Researcher: The target is a STAS domain-containing protein from Nitrospiraceae, with this sequence: MSAHDLYSKVAITKTKGVIVVTMQPDLDEEGFDTMCKVVLELTAKTKIKAVVLDFSAVDVLNLLEFQSVKAFLASVRLLGAKTAIVSLKAGSVVYLTEVQAETEGINYFFDLDEALQRFGDREAC

The starting minibinder is: MRISREEFKRMFRIVAALLKYYGVDVSEEKIRRLIKKAYKIQGPSSGDAIRNLISAAREVIVRKNPKLADTLSEEELIRAVEEID

Here is the predicted structure of the unmutated complex.
Amino acid sequence: MSAHDLYSKVAITKTKGVIVVTMQPDLDEEGFDTMCKVVLELTAKTKIKAVVLDFSAVDVLNLLEFQSVKAFLASVRLLGAKTAIVSLKAGSVVYLTEVQAETEGINYFFDLDEALQRFGDREAC
Amino acid sequence: MRISREEFKRMFRIVAALLKYYGVDVSEEKIRRLIKKAYKIQGPSSGDAIRNLISAAREVIVRKNPKLADTLSEEELIRAVEEID
């Protein structure tokens, strides 16, 4: 899958040293792997403070997807960037509670604005 | 983010009352886990913590009673909870 094809399925933007990935519910395993490679390359090539995954378009994040996301974010942290998940919906909360998913080790915020405030607040002074 | 003991007790009463009213049998332990998970992964800072929790409670109710998906709105539950407060 080319980077062009990836951008038709996943929005990746860089703002103030923060990479934001807008997740889509129809992203298959190949698309997710390609997204991971693109983001890790960007993180390694440039001074990235944080990588934020935005789940506002995803009604439910299942356990396998969540575990894959955790593994990916762990790789981002090894490159020295902070990580966050934002905008998880009630369906994901209920599902991850039911399966007792381990949620430690990741930063969570209500939405992208909160994450950017926490990670990108360097414009003061 | 840590939820205060007082806020946790309030949220527990609200969720337990909503689930019981709609006939959803969920253990106290699962209710506590739901509240803690919602606080952890949805965050209370920019949204009304009660509104986020009502959304989660509605999801539990609808999963157990799928026919309510079309008739049970979050707004109706929010209004009911505001009367409890």

Modeller: All the structures and binding effects discussed here are predicted by computation, not measured.

Researcher: In the first trial, does L to Y at position 34 of the binder enhance binding?

Modeller: No, it reduces predicted binding. In the binder's second helix, L34 rests against the target's V94 and T97. With tyrosine, the binder cannot be placed on the target with confidence, so there are no new contacts to compare. The ring may be too bulky for this spot. The starting design remains the parent.

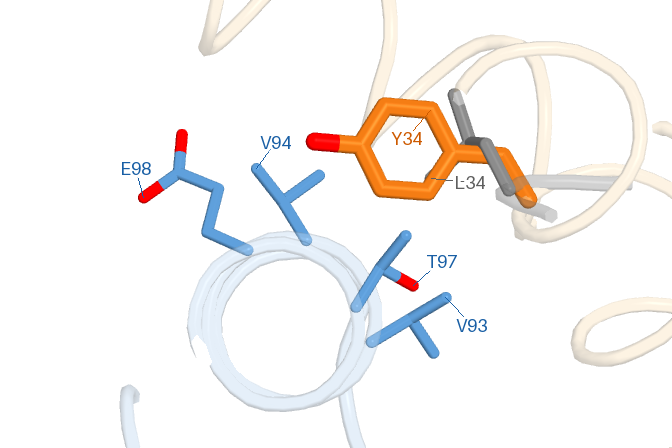
L to Y at position 34, overlaid on the parent's pose, with the old side chain gray, the new one orange, and target residues V93, V94, T97 and E98 blue. Here and below, any dashes link polar atoms that lie close in one sampled model; the discussion ignores those that don't recur across predictions.

Researcher: Would L to D at position 34 disrupt binding?

Modeller: No, predicted binding looks about the same. Aspartate gives up leucine's contacts with the target's V94 and T97, finds no stable partner, and the binder shifts. That suggests the leucine is dispensable, though the contacts don't show what makes up for it. The parent stays.

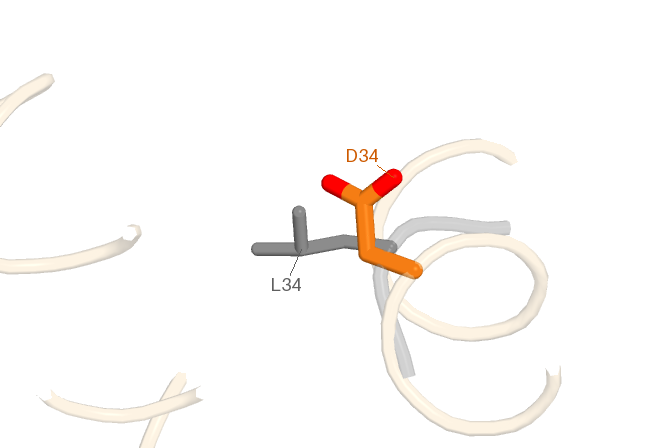
L to D at position 34, with the parent overlaid on the new pose and no target residue near enough to draw.

Researcher: K to V at position 40: good idea or bad idea for binding?

Modeller: Neither, really; predicted binding holds steady. K40, in the binder's second helix, lies against the target's E104 and Y108 and forms a salt bridge with E104. Valine keeps none of this, but the pose shifts and the binder's N65 and L68 meet the target's F110, which may offset the loss. The mutation is not kept.

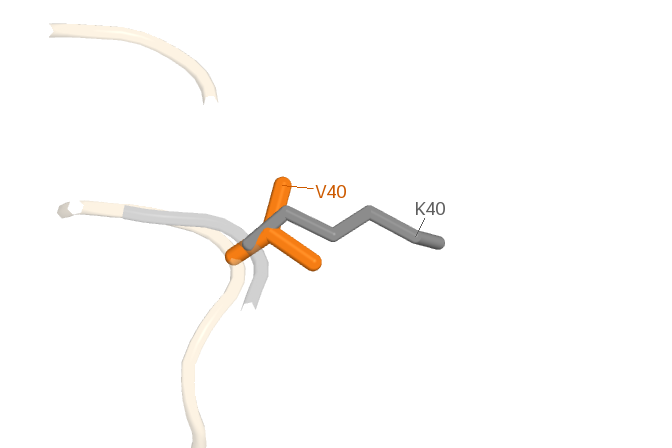
K to V at position 40, with the parent overlaid on the new pose and no target residue within drawing range.

Researcher: Say what N to V at position 52 does to the interaction.

Modeller: It is predicted to loosen it. N52, in the binder's third helix, only grazes the target's F110, and the valine variant has no reliable placement. Valine's branching near the backbone generally suits helices poorly, but so faint a contact leaves the cause unclear. N52 stays.

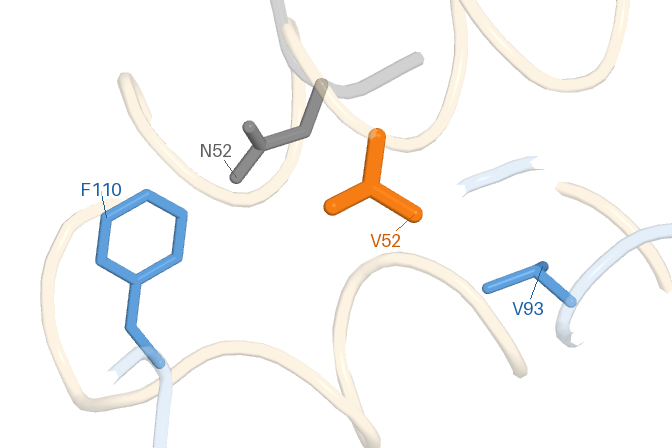
N to V at position 52, overlaid on the parent's pose, with target residues V93 and F110.

Researcher: Would I to L at position 41 likely compromise the binder's hold?

Modeller: Unlikely; the predicted hold becomes far tighter. I41, in the second helix, sits in a largely hydrophobic patch formed by the target's L88, V93, T103 and Y108. Leucine keeps those neighbours and also reaches L96. Nearby, the binder's K37 gains contact with the target's T97, and its K40 with T103. Leucine branches farther from the backbone, which may let the helix settle more snugly. This variant becomes the parent.

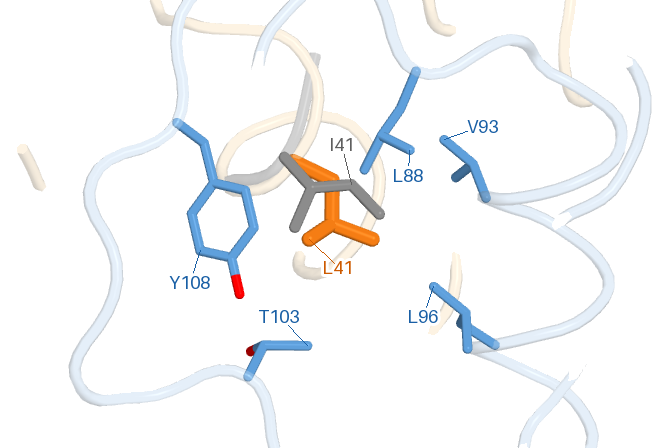
I to L at position 41, with target residues L88, V93, L96, T103 and Y108.

Researcher: Does Q to N at position 42 enhance binding?

Modeller: No, computed binding falls. At the end of the binder's second helix, Q42 hydrogen-bonds to the backbone of the target's L88 and leans on V93. Asparagine makes no lasting contact, and the binder adopts a different pose. It carries the same amide on a chain one carbon shorter, so reach probably matters. The parent keeps Q42.

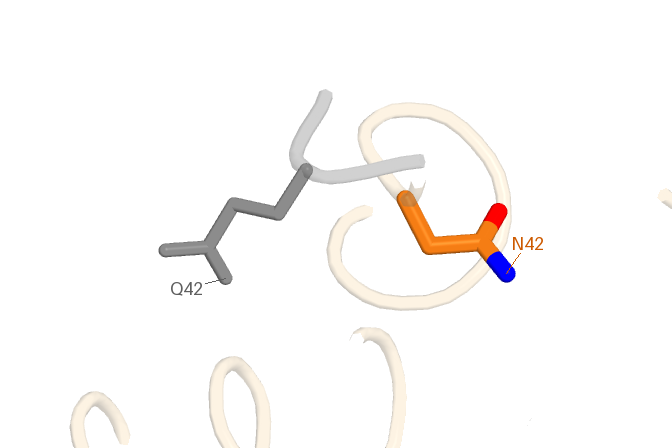
Q to N at position 42, with the parent overlaid on the new pose and no target residue close enough to show.

Researcher: Would K to N at position 37 disrupt binding?

Modeller: No, it enhances predicted binding. K37, in the second helix, touches the target's T97 and T103 and hydrogen-bonds to the backbone of A101. Asparagine instead hydrogen-bonds to T97. The binder's K40 gains a hydrogen bond to the target's T103, while its L41 loses touch with L88 and L96. A compact amide may suit the threonine hydroxyl, with the new bonds outweighing what is lost. The mutation joins L41 in the parent.

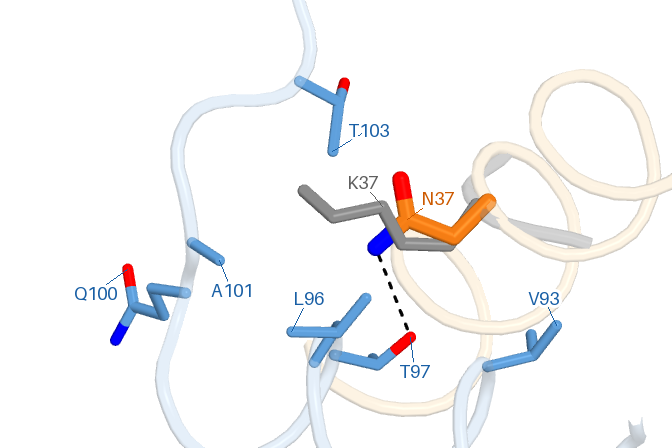
K to N at position 37, with target residues V93, L96, T97, Q100, A101 and T103.

Researcher: On this parent, is L to Y at position 34 a good or bad idea?

Modeller: Bad idea; predicted binding drops sharply. Tyrosine keeps leucine's contacts with the target's V94 and T97, and adds packing and a hydrogen bond with E98. Elsewhere, the binder's N52 comes away from the target's F110. Accommodating the ring may disturb the wider fit, but the contacts don't account for so large a drop. L34 stays.

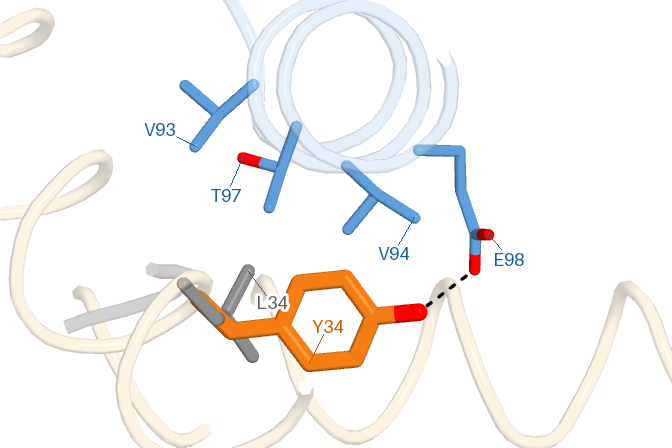
L to Y at position 34, with target residues V93, V94, T97 and E98.

Researcher: What does E to S at position 59 do to the interaction?

Modeller: It loosens the modelled interaction. From the binder's third helix, E59 lies across the target's A90, G91 and V94. Serine only brushes them, and the binder's R63 also loses its contact with V94. Alanine and glycine project very little from a helix, so a partner probably needs more length than serine offers. The parent is unchanged.

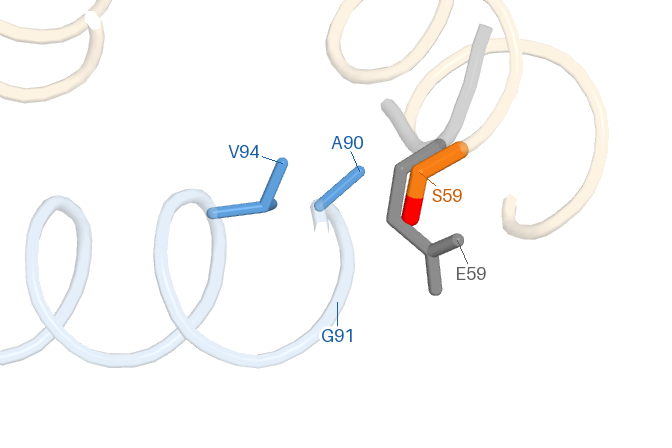
E to S at position 59, with target residues A90, G91 and V94.

Researcher: Would G to S at position 43 likely compromise the hold?

Modeller: Unlikely; the hold is expected to tighten. G43, in the loop after the binder's second helix, skims the target's aromatic Y108, F109 and F110. Serine settles against F109, and the binder's D48 takes over from N52 in contacting F110. A small side chain may fill a gap while making the loop less flexible. S43 is carried forward with L41 and N37.

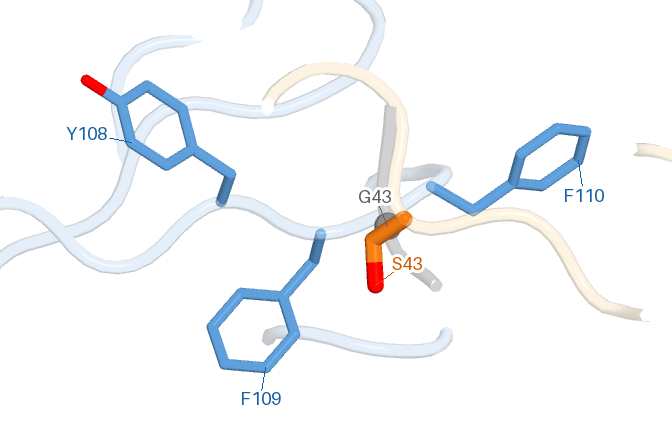
G to S at position 43, with target residues Y108, F109 and F110.

Researcher: With that serine in place, does L to Y at position 34 enhance binding?

Modeller: No, predicted binding is again reduced. Tyrosine meets the target's V94 and T97 as leucine does, and also touches and hydrogen-bonds to E98. These contacts don't explain the loss, but they show that an extra hydrogen bond need not improve a design. The parent keeps leucine.

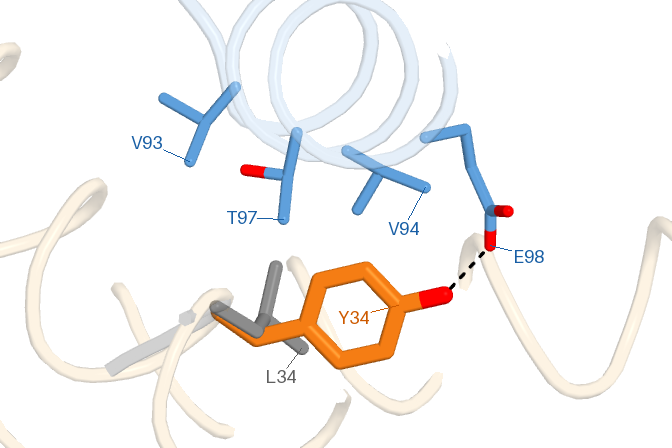
L to Y at position 34, beside target residues V93, V94, T97 and E98.

Researcher: Would A to N at position 56 disrupt binding?

Modeller: Yes, predicted binding is severely disrupted. A56, in the binder's third helix, makes only glancing contact with the target's A90 and V94. Asparagine has no consistent partner, and the binder sits differently. A larger, polar group probably fits poorly beside these nonpolar residues, so alanine may matter for how little room it takes. It stays.

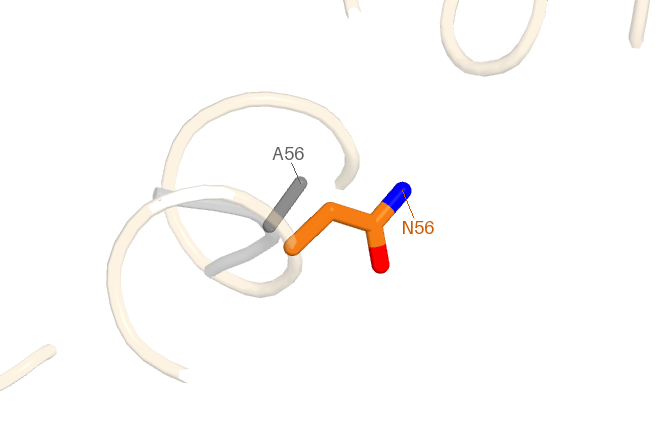
A to N at position 56, with the parent overlaid on the new pose and no target residue near enough to draw.

Researcher: K to E at position 30: good idea or bad idea?

Modeller: Bad idea; computed binding falls steeply. K30, in the binder's second helix, forms a salt bridge with the target's E98. Glutamate holds no stable contact, and the pose changes. The likely cause is that reversing the charge turns attraction into repulsion. K30 remains.

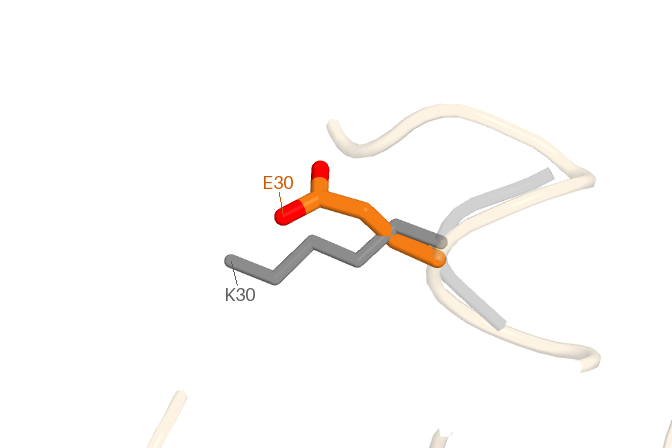
K to E at position 30, with the parent overlaid on the new pose and no target residue within drawing range.

Researcher: Say what the reversion, L to I at position 41, does to the interaction.

Modeller: It loosens the predicted interaction. Both side chains contact the target's V93, T103 and Y108, and isoleucine adds L88. The binder's N37 gains a hydrogen bond to the target's T103 and its K40 gains packing against E104, but its D48 leaves F110. The contacts alone don't explain the outcome, though it agrees with the earlier trial in suggesting that leucine's shape suits this position. L41 stays.

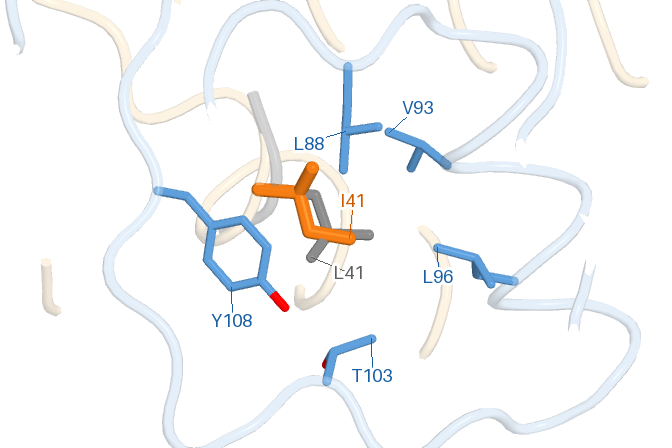
L to I at position 41, with target residues L88, V93, L96, T103 and Y108.

Researcher: Would E to L at position 59 likely compromise the hold?

Modeller: Unlikely; the modelled hold stays about the same. In this parent, glutamate rests on the target's G91 and V94, whereas leucine rests on A90. Since leucine is tolerated and serine is not, size seems to count for more than charge here. The parent retains E59.

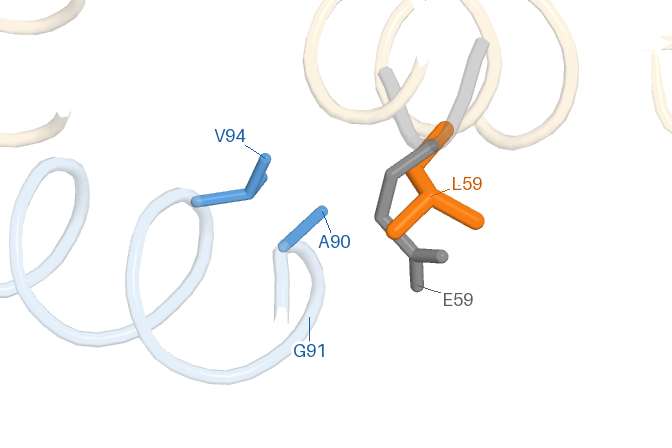
E to L at position 59, with target residues A90, G91 and V94.

Researcher: Does K to D at position 40 enhance binding?

Modeller: No, it reduces predicted binding. K40 lies along the target's T103 and Y108, hydrogen-bonds to T103 and forms a salt bridge with E104. Aspartate merely grazes Y108. Gains elsewhere don't rescue it: the binder's L41 reaches the target's L88, and the binder's S43 and R63 hydrogen-bond to the target backbone at Y108 and G91, respectively. Valine lost the salt bridge without evident cost on an earlier parent, so the trouble may be a negative charge near E104. K40 stays.

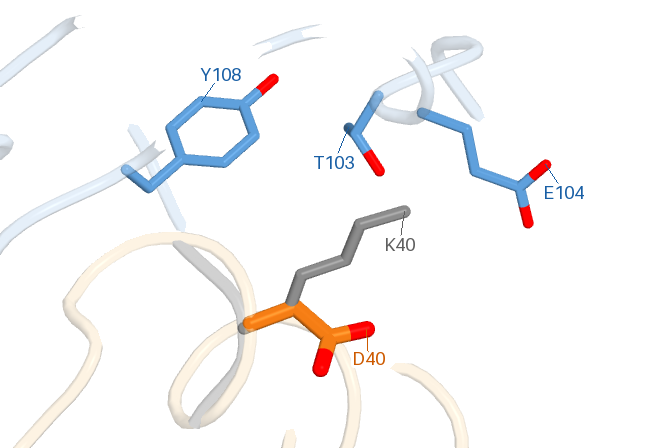
K to D at position 40, with target residues T103, E104 and Y108.

Researcher: Would K to R at position 30 disrupt binding?

Modeller: No, predicted binding looks undisturbed. Arginine preserves lysine's salt bridge with the target's E98, suggesting that either positive side chain serves. The parent is unchanged.

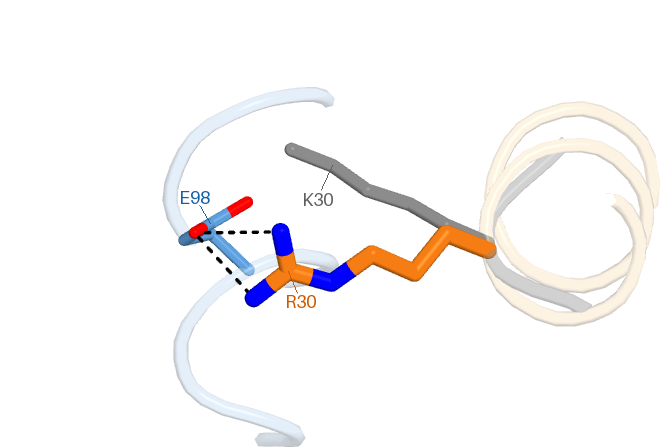
K to R at position 30, with target residue E98.

Researcher: Which design comes out best overall?

Modeller: The one combining I to L at position 41, K to N at position 37 and G to S at position 43. It is predicted to bind far better than the starting design, and its interface is modelled with confidence. Its sequence is: MRISREEFKRMFRIVAALLKYYGVDVSEEKIRRLIKNAYKLQSPSSGDAIRNLISAAREVIVRKNPKLADTLSEEELIRAVEEID

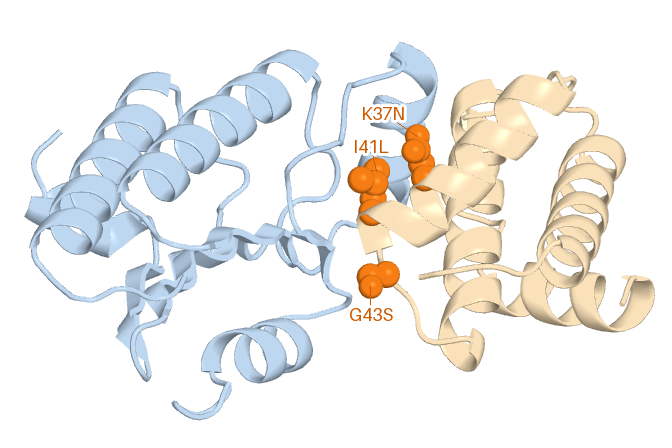
The whole final complex, with the target pale blue, the binder pale orange, and side chains that differ from the start as orange spheres.

Researcher: What does this target want from a binder?

Modeller: The predictions favor an interface centred on the binder's second helix, with leucine at 41 against the target's V93, T103 and Y108. Around it they favor polar side chains of suitable length: asparagine at 37 for the target's T97, and glutamine at 42 for the backbone of L88. The target's acidic E98 and E104 pair with lysine or arginine at 30 and lysine at 40, respectively.

Beyond that helix, they favor serine at 43 against the target's F109, a small alanine at 56, and something as substantial as glutamate or leucine at 59. The binder's V60 and R63 also cover the target's V94, its R33 meets Q100 and its D48 meets F110, though no trial tests those positions.

The predictions argue against negative charge at binder positions 30 and 40, tyrosine at 34, isoleucine at 41, valine at 52, asparagine at 56, and shortening 42 to asparagine or 59 to serine.